# Replacements in a minibinder against a bacterial methyltransferase domain-containing protein

The target is a bacterial methyltransferase domain-containing protein.

Target sequence: MFLSSTSRWKTYPITAAISTNRSHFPIKASIATISIEVAEHIEHHQNYFSEIFRVLKPGGRAIFSTPNIQGLGSRMHYLLHGTTDGARRPFDPKKVSGLQHVNRLGVQHFQYYIHHNGGQIRSLATNHLRASSLIFAPLVPLLAATMWMRGLGKKARSQRDRYQEHCRWHLSTPALFGRILFVIAEKNPA

Starting binder sequence: GDVDYLFPFAGDPDDDDDEDIKAFAKIVAEATGIVSDALRAMLKQAREIVKEAIKNGLDFSIDIFFYEEDGDTMVAEIVIVADGEVFTLEAPL

Modelled complex:
């Protein structure tokens, strides 16, 4: 657990409570955990993911929900404005609000932290599809072609697998068009 | 404007509150195999806490833990943290 004495830690008790609760969860090995709207507020993501995976049994499942910054509408907003869709207004560093998502994560970040902590993404899901992303659906064949081409000619199997996994998740309907991204991870077996 | 991303508790204003909980329970069932009327009841209880916190402008997060107790009973624990206050719901499934 790493609690900072900065004003951000004092004004985001939700993230501090998870960090401080680490020592209180080892008594019971969880078969599943769900974290709703936590990751985008965490400054120390490795500690957050390590705590989630520590309390899981081998083969246990973790579900993370977070605003989807990789939807095609959000990516177009980023192209035009340099910010993700959920951070449309400039941040006010003097203000604490759940609407200021300062540490947003995409699928690639979830892949990294989940894998680094002994797990793998099993599936992605979403609550519903966004119209602002769906209008860009005609771009998907181009996106798929360019993403697939990046993996062509990779000789090492581990490199080919990473590019295949990248395509699997980043071309999925929840990632391209979902409003809330649910990342379902599984802790590696013992 | 920007939408509160605390689905299923503060989601799309066009959605029925019960439909949001039902959709979330379906995601949980598909991800974990856990299906329980008790879980749905706990989520409704958690929503009332979350709605009151949102009404008061409070920021919060939610974690849910599933574990087995003595006698092989599956238990769910919902932890809601809002501005230094902790709300815990715990029930067998």

Every structure here is a computed model, and every effect on binding is predicted from those models rather than measured.

## Step 1: D2N

Q: Binder loop residue Asp2 only grazes target Arg88. Does D2N give better predicted affinity than the starting design has?

A: No, about equal affinity is predicted. Asn2 makes no lasting contact, so the negative charge seems to matter little in this pose. The starting sequence remains the working design.

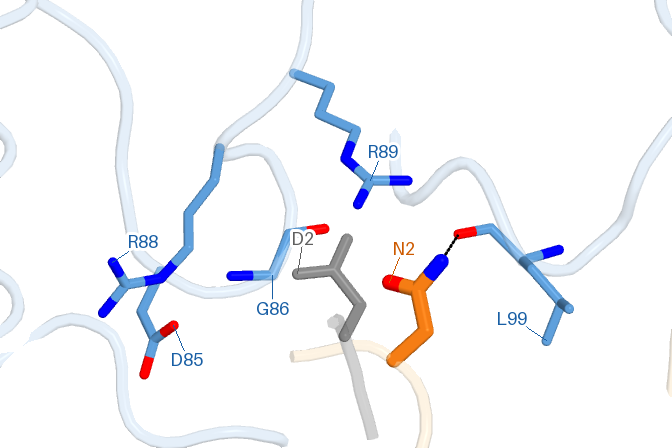
D2N near target Arg88 and Arg89, with the old side chain gray, the new one orange and target residues blue. Here and below, any dashes link polar atoms that lie close in one sampled model; a bond that most other predictions lack is treated as absent in the text.

## Step 2: E68Y

Q: Glu68, on the binder's first strand, brushes target Lys57. What consequence does E68Y have for binding?

A: Predicted binding becomes stronger, and E68Y joins the working design. Tyr68 rests against target Ile31. An aromatic ring probably covers this hydrophobic side chain better than a charged glutamate can.

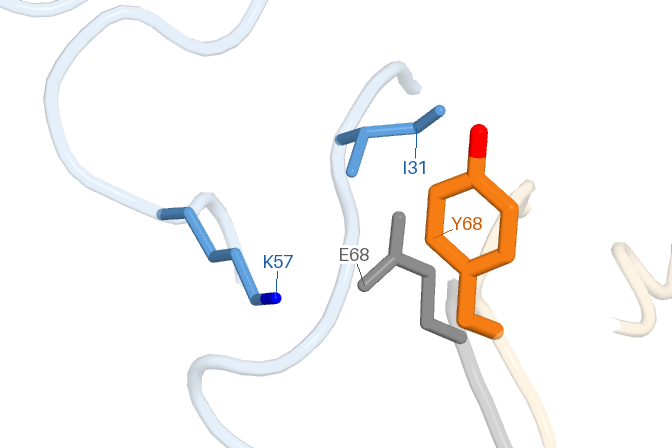
E68Y with target Ile31 and Lys57.

## Step 3: I27T

Q: Ile27, in the binder's first helix, lies against target Ala125 and Phe182. Is I27T harmful or helpful?

A: Very harmful, by prediction, so Ile27 stays. Thr27 still meets target Phe182 but loses Ala125. Threonine is smaller and carries a hydroxyl, which likely makes it a poor fit for this nonpolar patch.

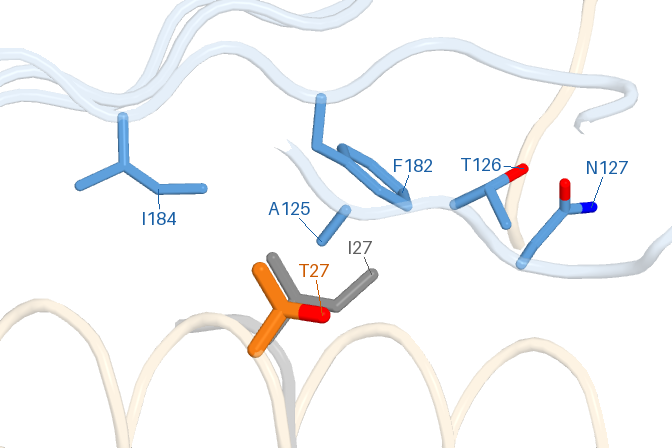
I27T with target Ala125, Phe182 and Ile184.

## Step 4: I34T and G57P

Q: In the binder's loops, Ile34 lightly touches target Ile31 and Ala32, and Gly57 skims target Ser97. Do I34T and G57P improve on the working design's predicted affinity?

A: No, predicted affinity is far poorer, and both are dropped. Neither new residue holds a contact. The binder shifts, and its Ala31 and Thr32 lose their packing against target Ile184 and Ala32, respectively. A rigid proline or a more polar threonine could each disturb a loop, but their effects cannot be separated.

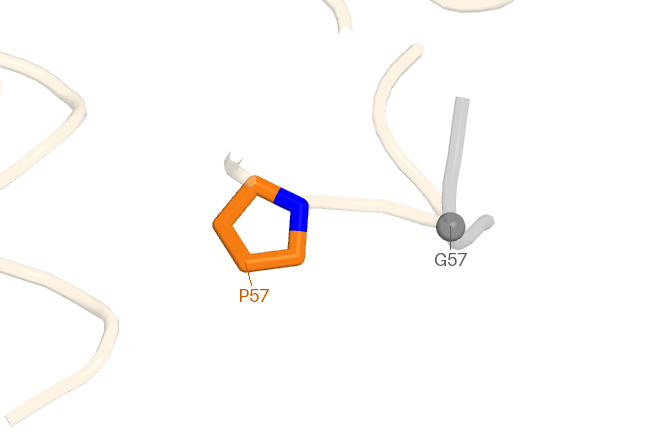
G57P, with the old binder laid onto the new pose and no target residue close enough to draw.

## Step 5: F24P and V28A

Q: In the binder's first helix, Phe24 contacts target Ile34, Ile36 and Phe182, while Val28 contacts target Ile34. What do F24P and V28A do to binding?

A: Modelled binding becomes much weaker, and the pair is discarded. In a shifted pose, Pro24 keeps only target Phe182, while Ala28 still reaches target Ile34. Both replacements remove hydrophobic bulk, and proline tends to break helices, so either may contribute.

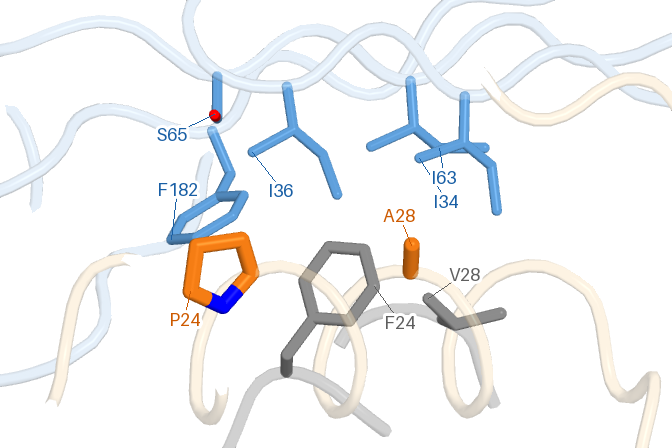
F24P and V28A with target Ile34, Ile36 and Phe182.

## Step 6: L6D and I62V

Q: Binder loop residue Leu6 makes glancing contact with target Glu37, Arg179 and Ile180. Ile62, on the binder's first strand, meets target Ile36 through both packing and backbone hydrogen bonding. Are L6D and I62V harmful or helpful?

A: Helpful, the prediction suggests, and both enter the working design. Asp6 forms a salt bridge with target Arg179 and leans on Pro67, while Val62 preserves the old contacts. The pose adjusts, bringing binder Asp63 against target Tyr48. The new charge pair is a plausible cause, though neither replacement is tested alone here.

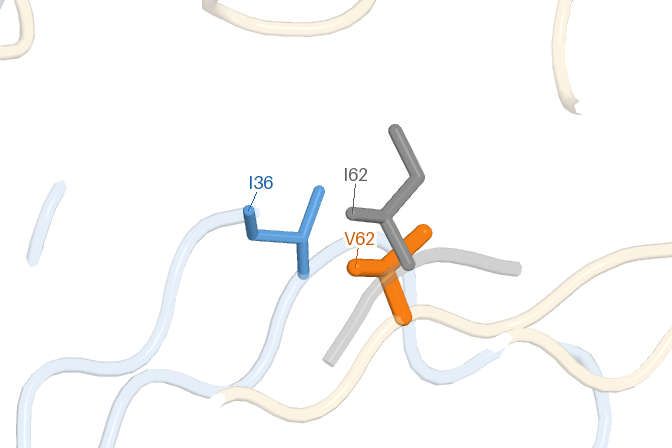
I62V with target Ile36.

## Step 7: I27Y and T88S

Q: Binder Ile27 sits against target Ala125 and Phe182, while Thr88, on the binder's third strand, has no stable contact. Do I27Y and T88S give better predicted affinity than the working design has?

A: No, computed affinity is far poorer, and neither is kept. Tyr27 adds target Ile63 and Ile184 to the old contacts, and Ser88 pairs its backbone with target Lys10. However, the pose changes, and binder Ala23 and Ala31 lose target Asn127 and Ile184, respectively. The bulky ring may displace the helix, although T88S could share the blame.

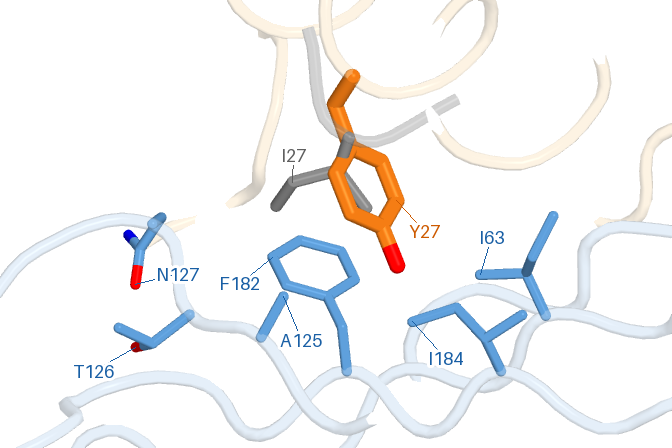
I27Y with target Ile63, Ala125, Phe182 and Ile184.

## Step 8: M74D and G84M

Q: Met74, on the binder's second strand, touches target Ile31, while binder loop residue Gly84 has no regular partner. How do M74D and G84M affect binding?

A: Predicted binding becomes weaker, so the working design stands. Neither new residue engages the target, and as the pose moves, binder Asp63 loses target Tyr48. Trading methionine for a charge beside target Ile31 is the likelier cause, but this is not isolated.

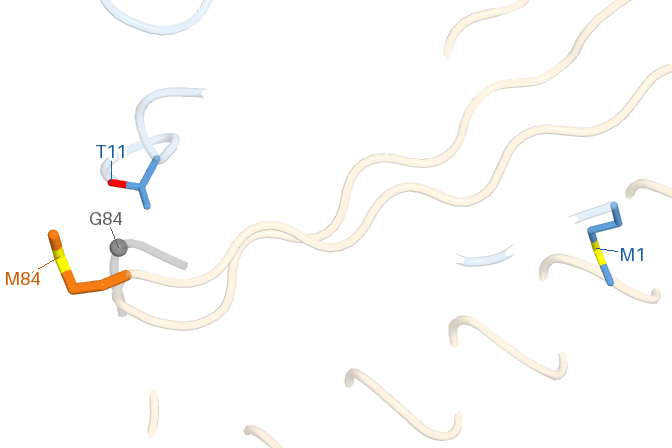
G84M with target Met1 and Thr11.

## Step 9: Y67I

Q: Tyr67, on the binder's first strand, lies along target Lys28. Is Y67I harmful or helpful?

A: Very harmful in the model, so Tyr67 stays. Ile67 packs and forms backbone hydrogen bonds with target Ile31 and Ala32, the backbone partners of binder Phe66 in the working design. Binder Asp6 also loses its salt bridge to target Arg179. This suggests that the strand slips out of register, and that tyrosine helps hold it in place.

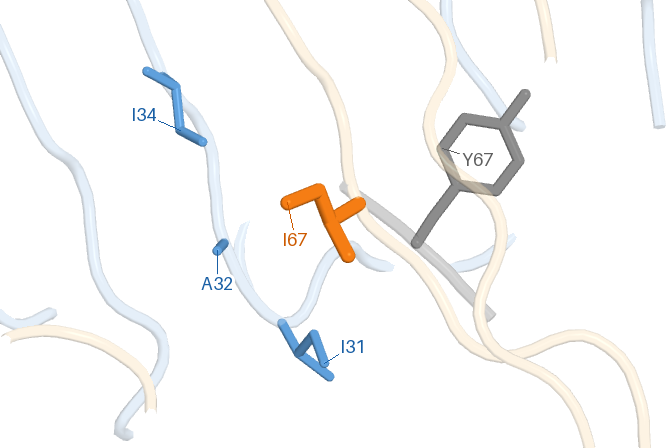
Y67I with target Ile31, Ala32 and Ile34, the old binder laid onto the new pose.

## Step 10: D20Y and E69L

Q: Asp20, in the binder's first helix, hydrogen-bonds to target His128, and Glu69, on its first strand, grazes target Lys28. Do D20Y and E69L raise predicted affinity above the working design's?

A: No, poorer affinity is predicted, and both are set aside. Tyr20 rests on target His128 and hydrogen-bonds to Arg179, while Leu69 has no steady partner. The binder shifts, its Phe60 losing target Glu37 and its Asp63 losing target Tyr48. Those losses may outweigh the new contacts.

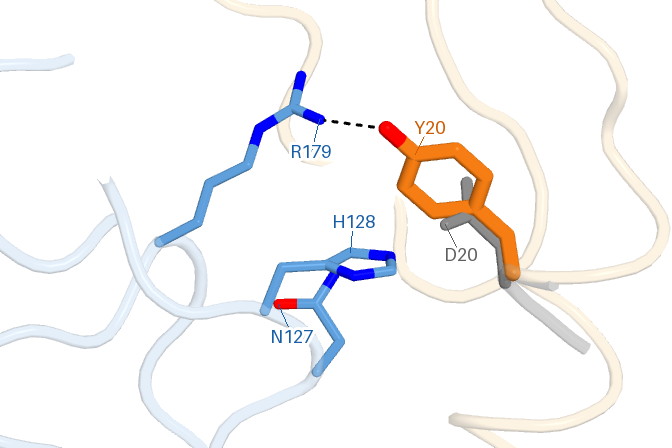
D20Y with target Asn127, His128 and Arg179.

## Step 11: D20R and Y67M

Q: Binder Asp20 hydrogen-bonds to target His128, and binder Tyr67 contacts target Lys28. What consequence do D20R and Y67M have for binding?

A: Binding is expected to weaken, and neither is carried forward. In an altered pose, Arg20 only brushes target Asn127, and Met67 turns to target Phe25. A short acid may suit target His128 better than a long base does, but losing the tyrosine could also explain the result.

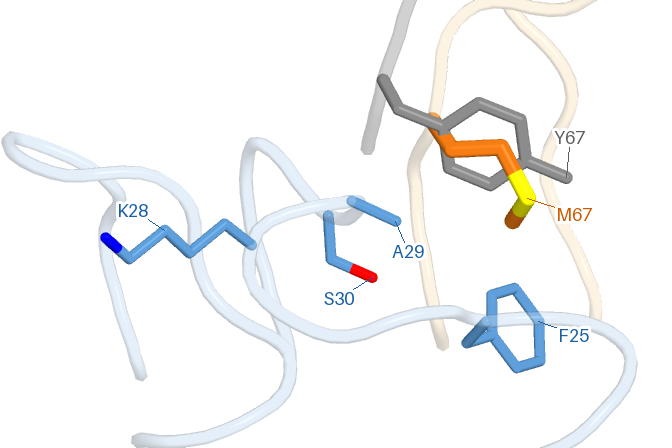
Y67M with target Phe25 and Lys28.

## Step 12: D59K

Q: Binder loop residue Asp59 hydrogen-bonds to the backbone of target Gly98 and sits against the similarly charged target Glu40. Is D59K harmful or helpful?

A: Apparently neither, by prediction, so Asp59 stays. The pose shifts and Lys59 settles against target Val96, with no salt bridge to Glu40. Relief from charge repulsion may be offset by the lost hydrogen bond.

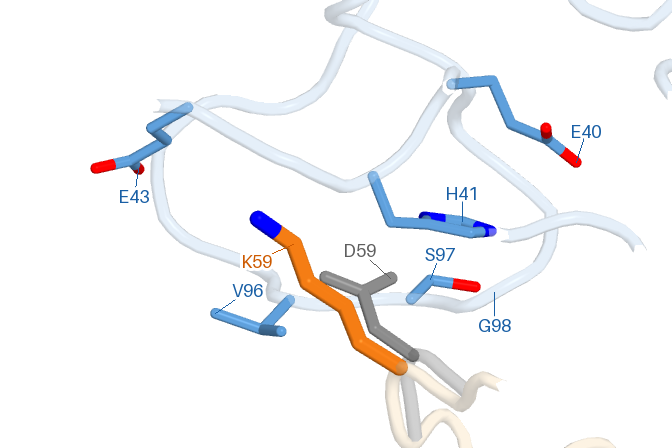
D59K with target Glu40, Val96 and Gly98.

## Step 13: I49V and F60Y

Q: Ile49, in the binder's second helix, just reaches target Trp9. Phe60, on its first strand, touches target Glu37 and makes a backbone hydrogen bond to Glu40. Do I49V and F60Y give better predicted affinity than the working design has?

A: No, modelled affinity is about equal, and neither is adopted. Val49 has no lasting contact, and Tyr60 hydrogen-bonds to target Glu37. The new hydroxyl seems to exchange one kind of contact for another of similar value.

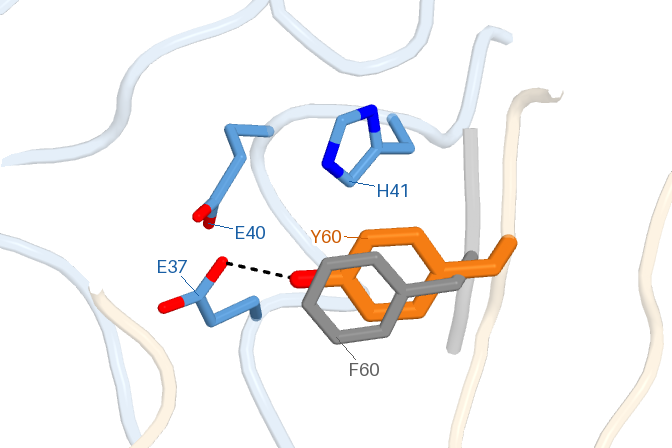
F60Y with target Glu37, Glu40 and His41.

## Step 14: E85Q

Q: Glu85, on the binder's third strand, skims target Thr11. What does E85Q do to binding?

A: Predicted binding is essentially unchanged, and Glu85 stays. Gln85 holds no contact, so charge here probably matters little. Binder Ala46, Ile78 and Ile80 gather against target Trp9 without evident benefit.

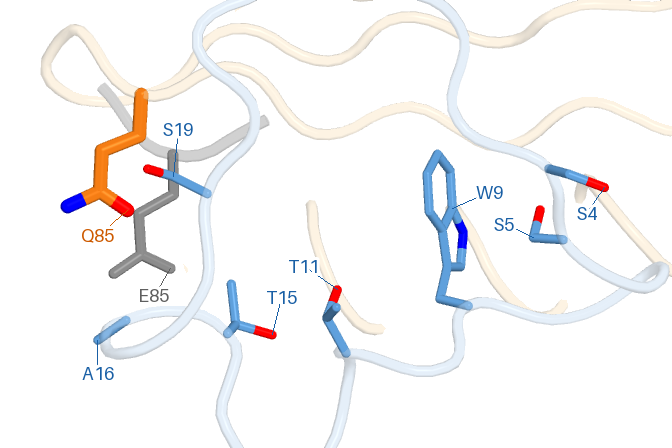
E85Q with target Trp9 and Thr11.

## Step 15: V62I and Y68E

Q: Binder Val62 packs and pairs its backbone with target Ile36, and binder Tyr68 covers target Ile31. Are V62I and Y68E, which restore the starting residues, harmful or helpful?

A: Harmful, the model suggests, so Val62 and Tyr68 remain. Ile62 and Glu68 keep the same partners, but the pose shifts and binder Asp63 loses target Tyr48. Step 2 points to the missing ring as the likely cause, though a contribution from V62I is possible.

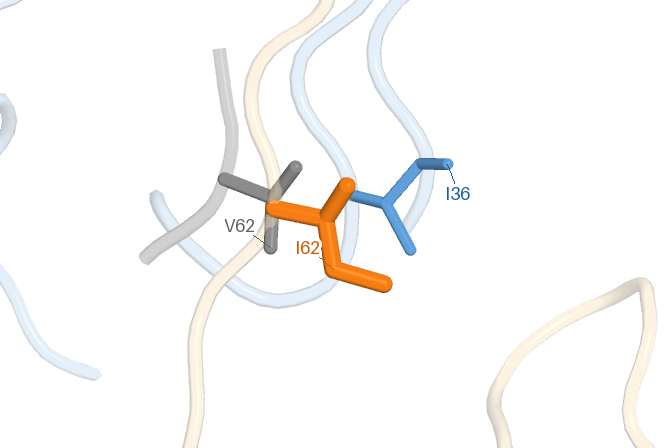
V62I with target Ile36.

## Step 16: E48I

Q: Glu48, in the binder's second helix, makes no consistent target contact. Does E48I improve on the working design's predicted affinity?

A: No, computed affinity is about equal, and Glu48 stays. Ile48 also remains off the interface, presumably leaving its hydrophobic surface nothing on the target to cover. A shift separates binder Asp6 from target Pro67 at no clear cost.

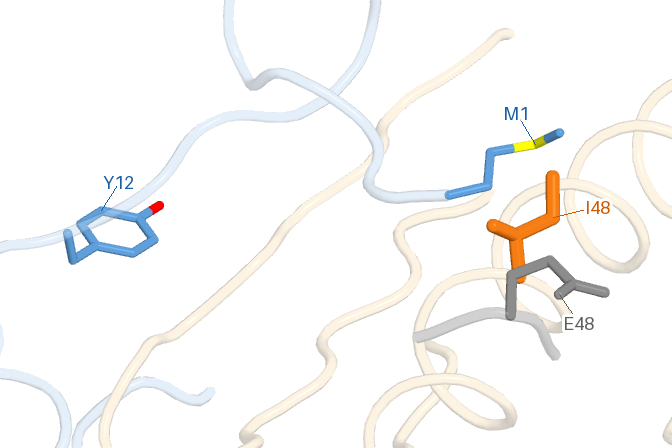
E48I with target Met1 and Tyr12.

## Step 17: N56S and E77D

Q: Neither Asn56, in the binder's second helix, nor Glu77, on its second strand, steadily touches the target. What consequence do N56S and E77D have for binding?

A: None of note is predicted, and the working design is retained. Ser56 and Asp77 also lack target partners, which probably explains why these mild replacements make so little difference.

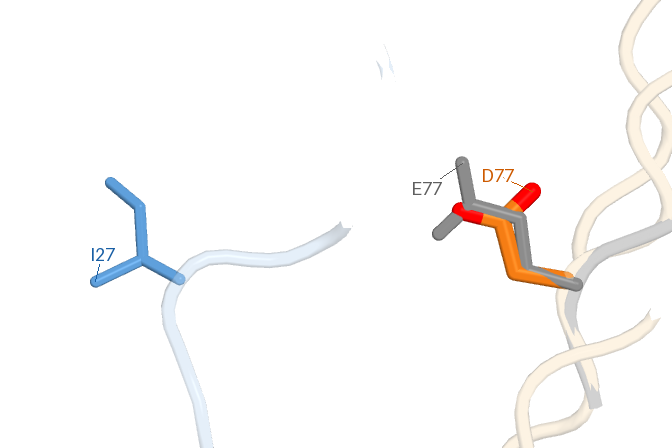
E77D with target Ile27.

## The final design

The best design overall carries L6D, I62V and E68Y, and is predicted to bind better than the starting design, with a confidently modelled interface.

Final binder sequence: GDVDYDFPFAGDPDDDDDEDIKAFAKIVAEATGIVSDALRAMLKQAREIVKEAIKNGLDFSVDIFFYYEDGDTMVAEIVIVADGEVFTLEAPL

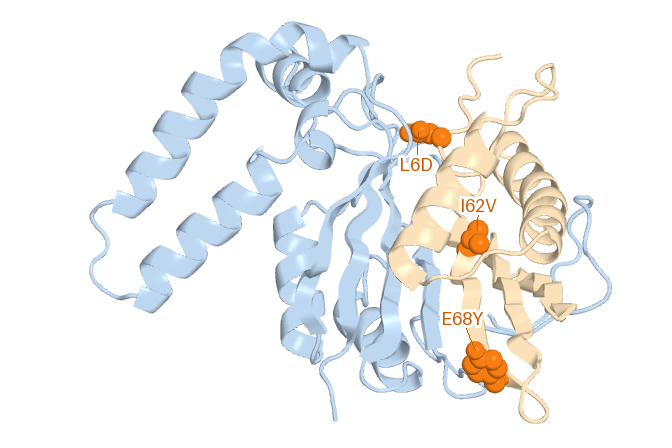
The whole final complex, with the target pale blue, the binder pale orange and the side chains that differ from the start as orange spheres.

## What this target wants from a binder

The predictions favor a binder strand that pairs with the target's strand from Ile31 to Ile36. Binder Val62, Ile64 and Phe66 supply backbone hydrogen bonds and hydrophobic packing. Tyrosine is favored at binder positions 67 and 68, against target Lys28 and Ile31, and binder Met74 adds nonpolar cover for the latter.

They also favor a closely fitted hydrophobic helix face, with binder Phe24, Ile27, Val28 and Ala31 over target Ile34, Ile36, Ile63, Ala125, Phe182 and Ile184. Around this core, short acidic side chains appear suitable: binder Asp6 pairs with target Arg179, binder Asp20 with target His128, and binder Asp63 with target Ser35 and Tyr48.

The predictions argue most directly against threonine at binder position 27 and isoleucine at 67. Paired replacements also caution against a bulky ring at 27, proline or smaller side chains on the helix face, large residues at 20, an acid at 74, and the loop combination of I34T and G57P. Replacements at peripheral binder positions such as 48, 56, 77 and 85 bring no predicted gain, and new contacts seem worth little when they displace established ones.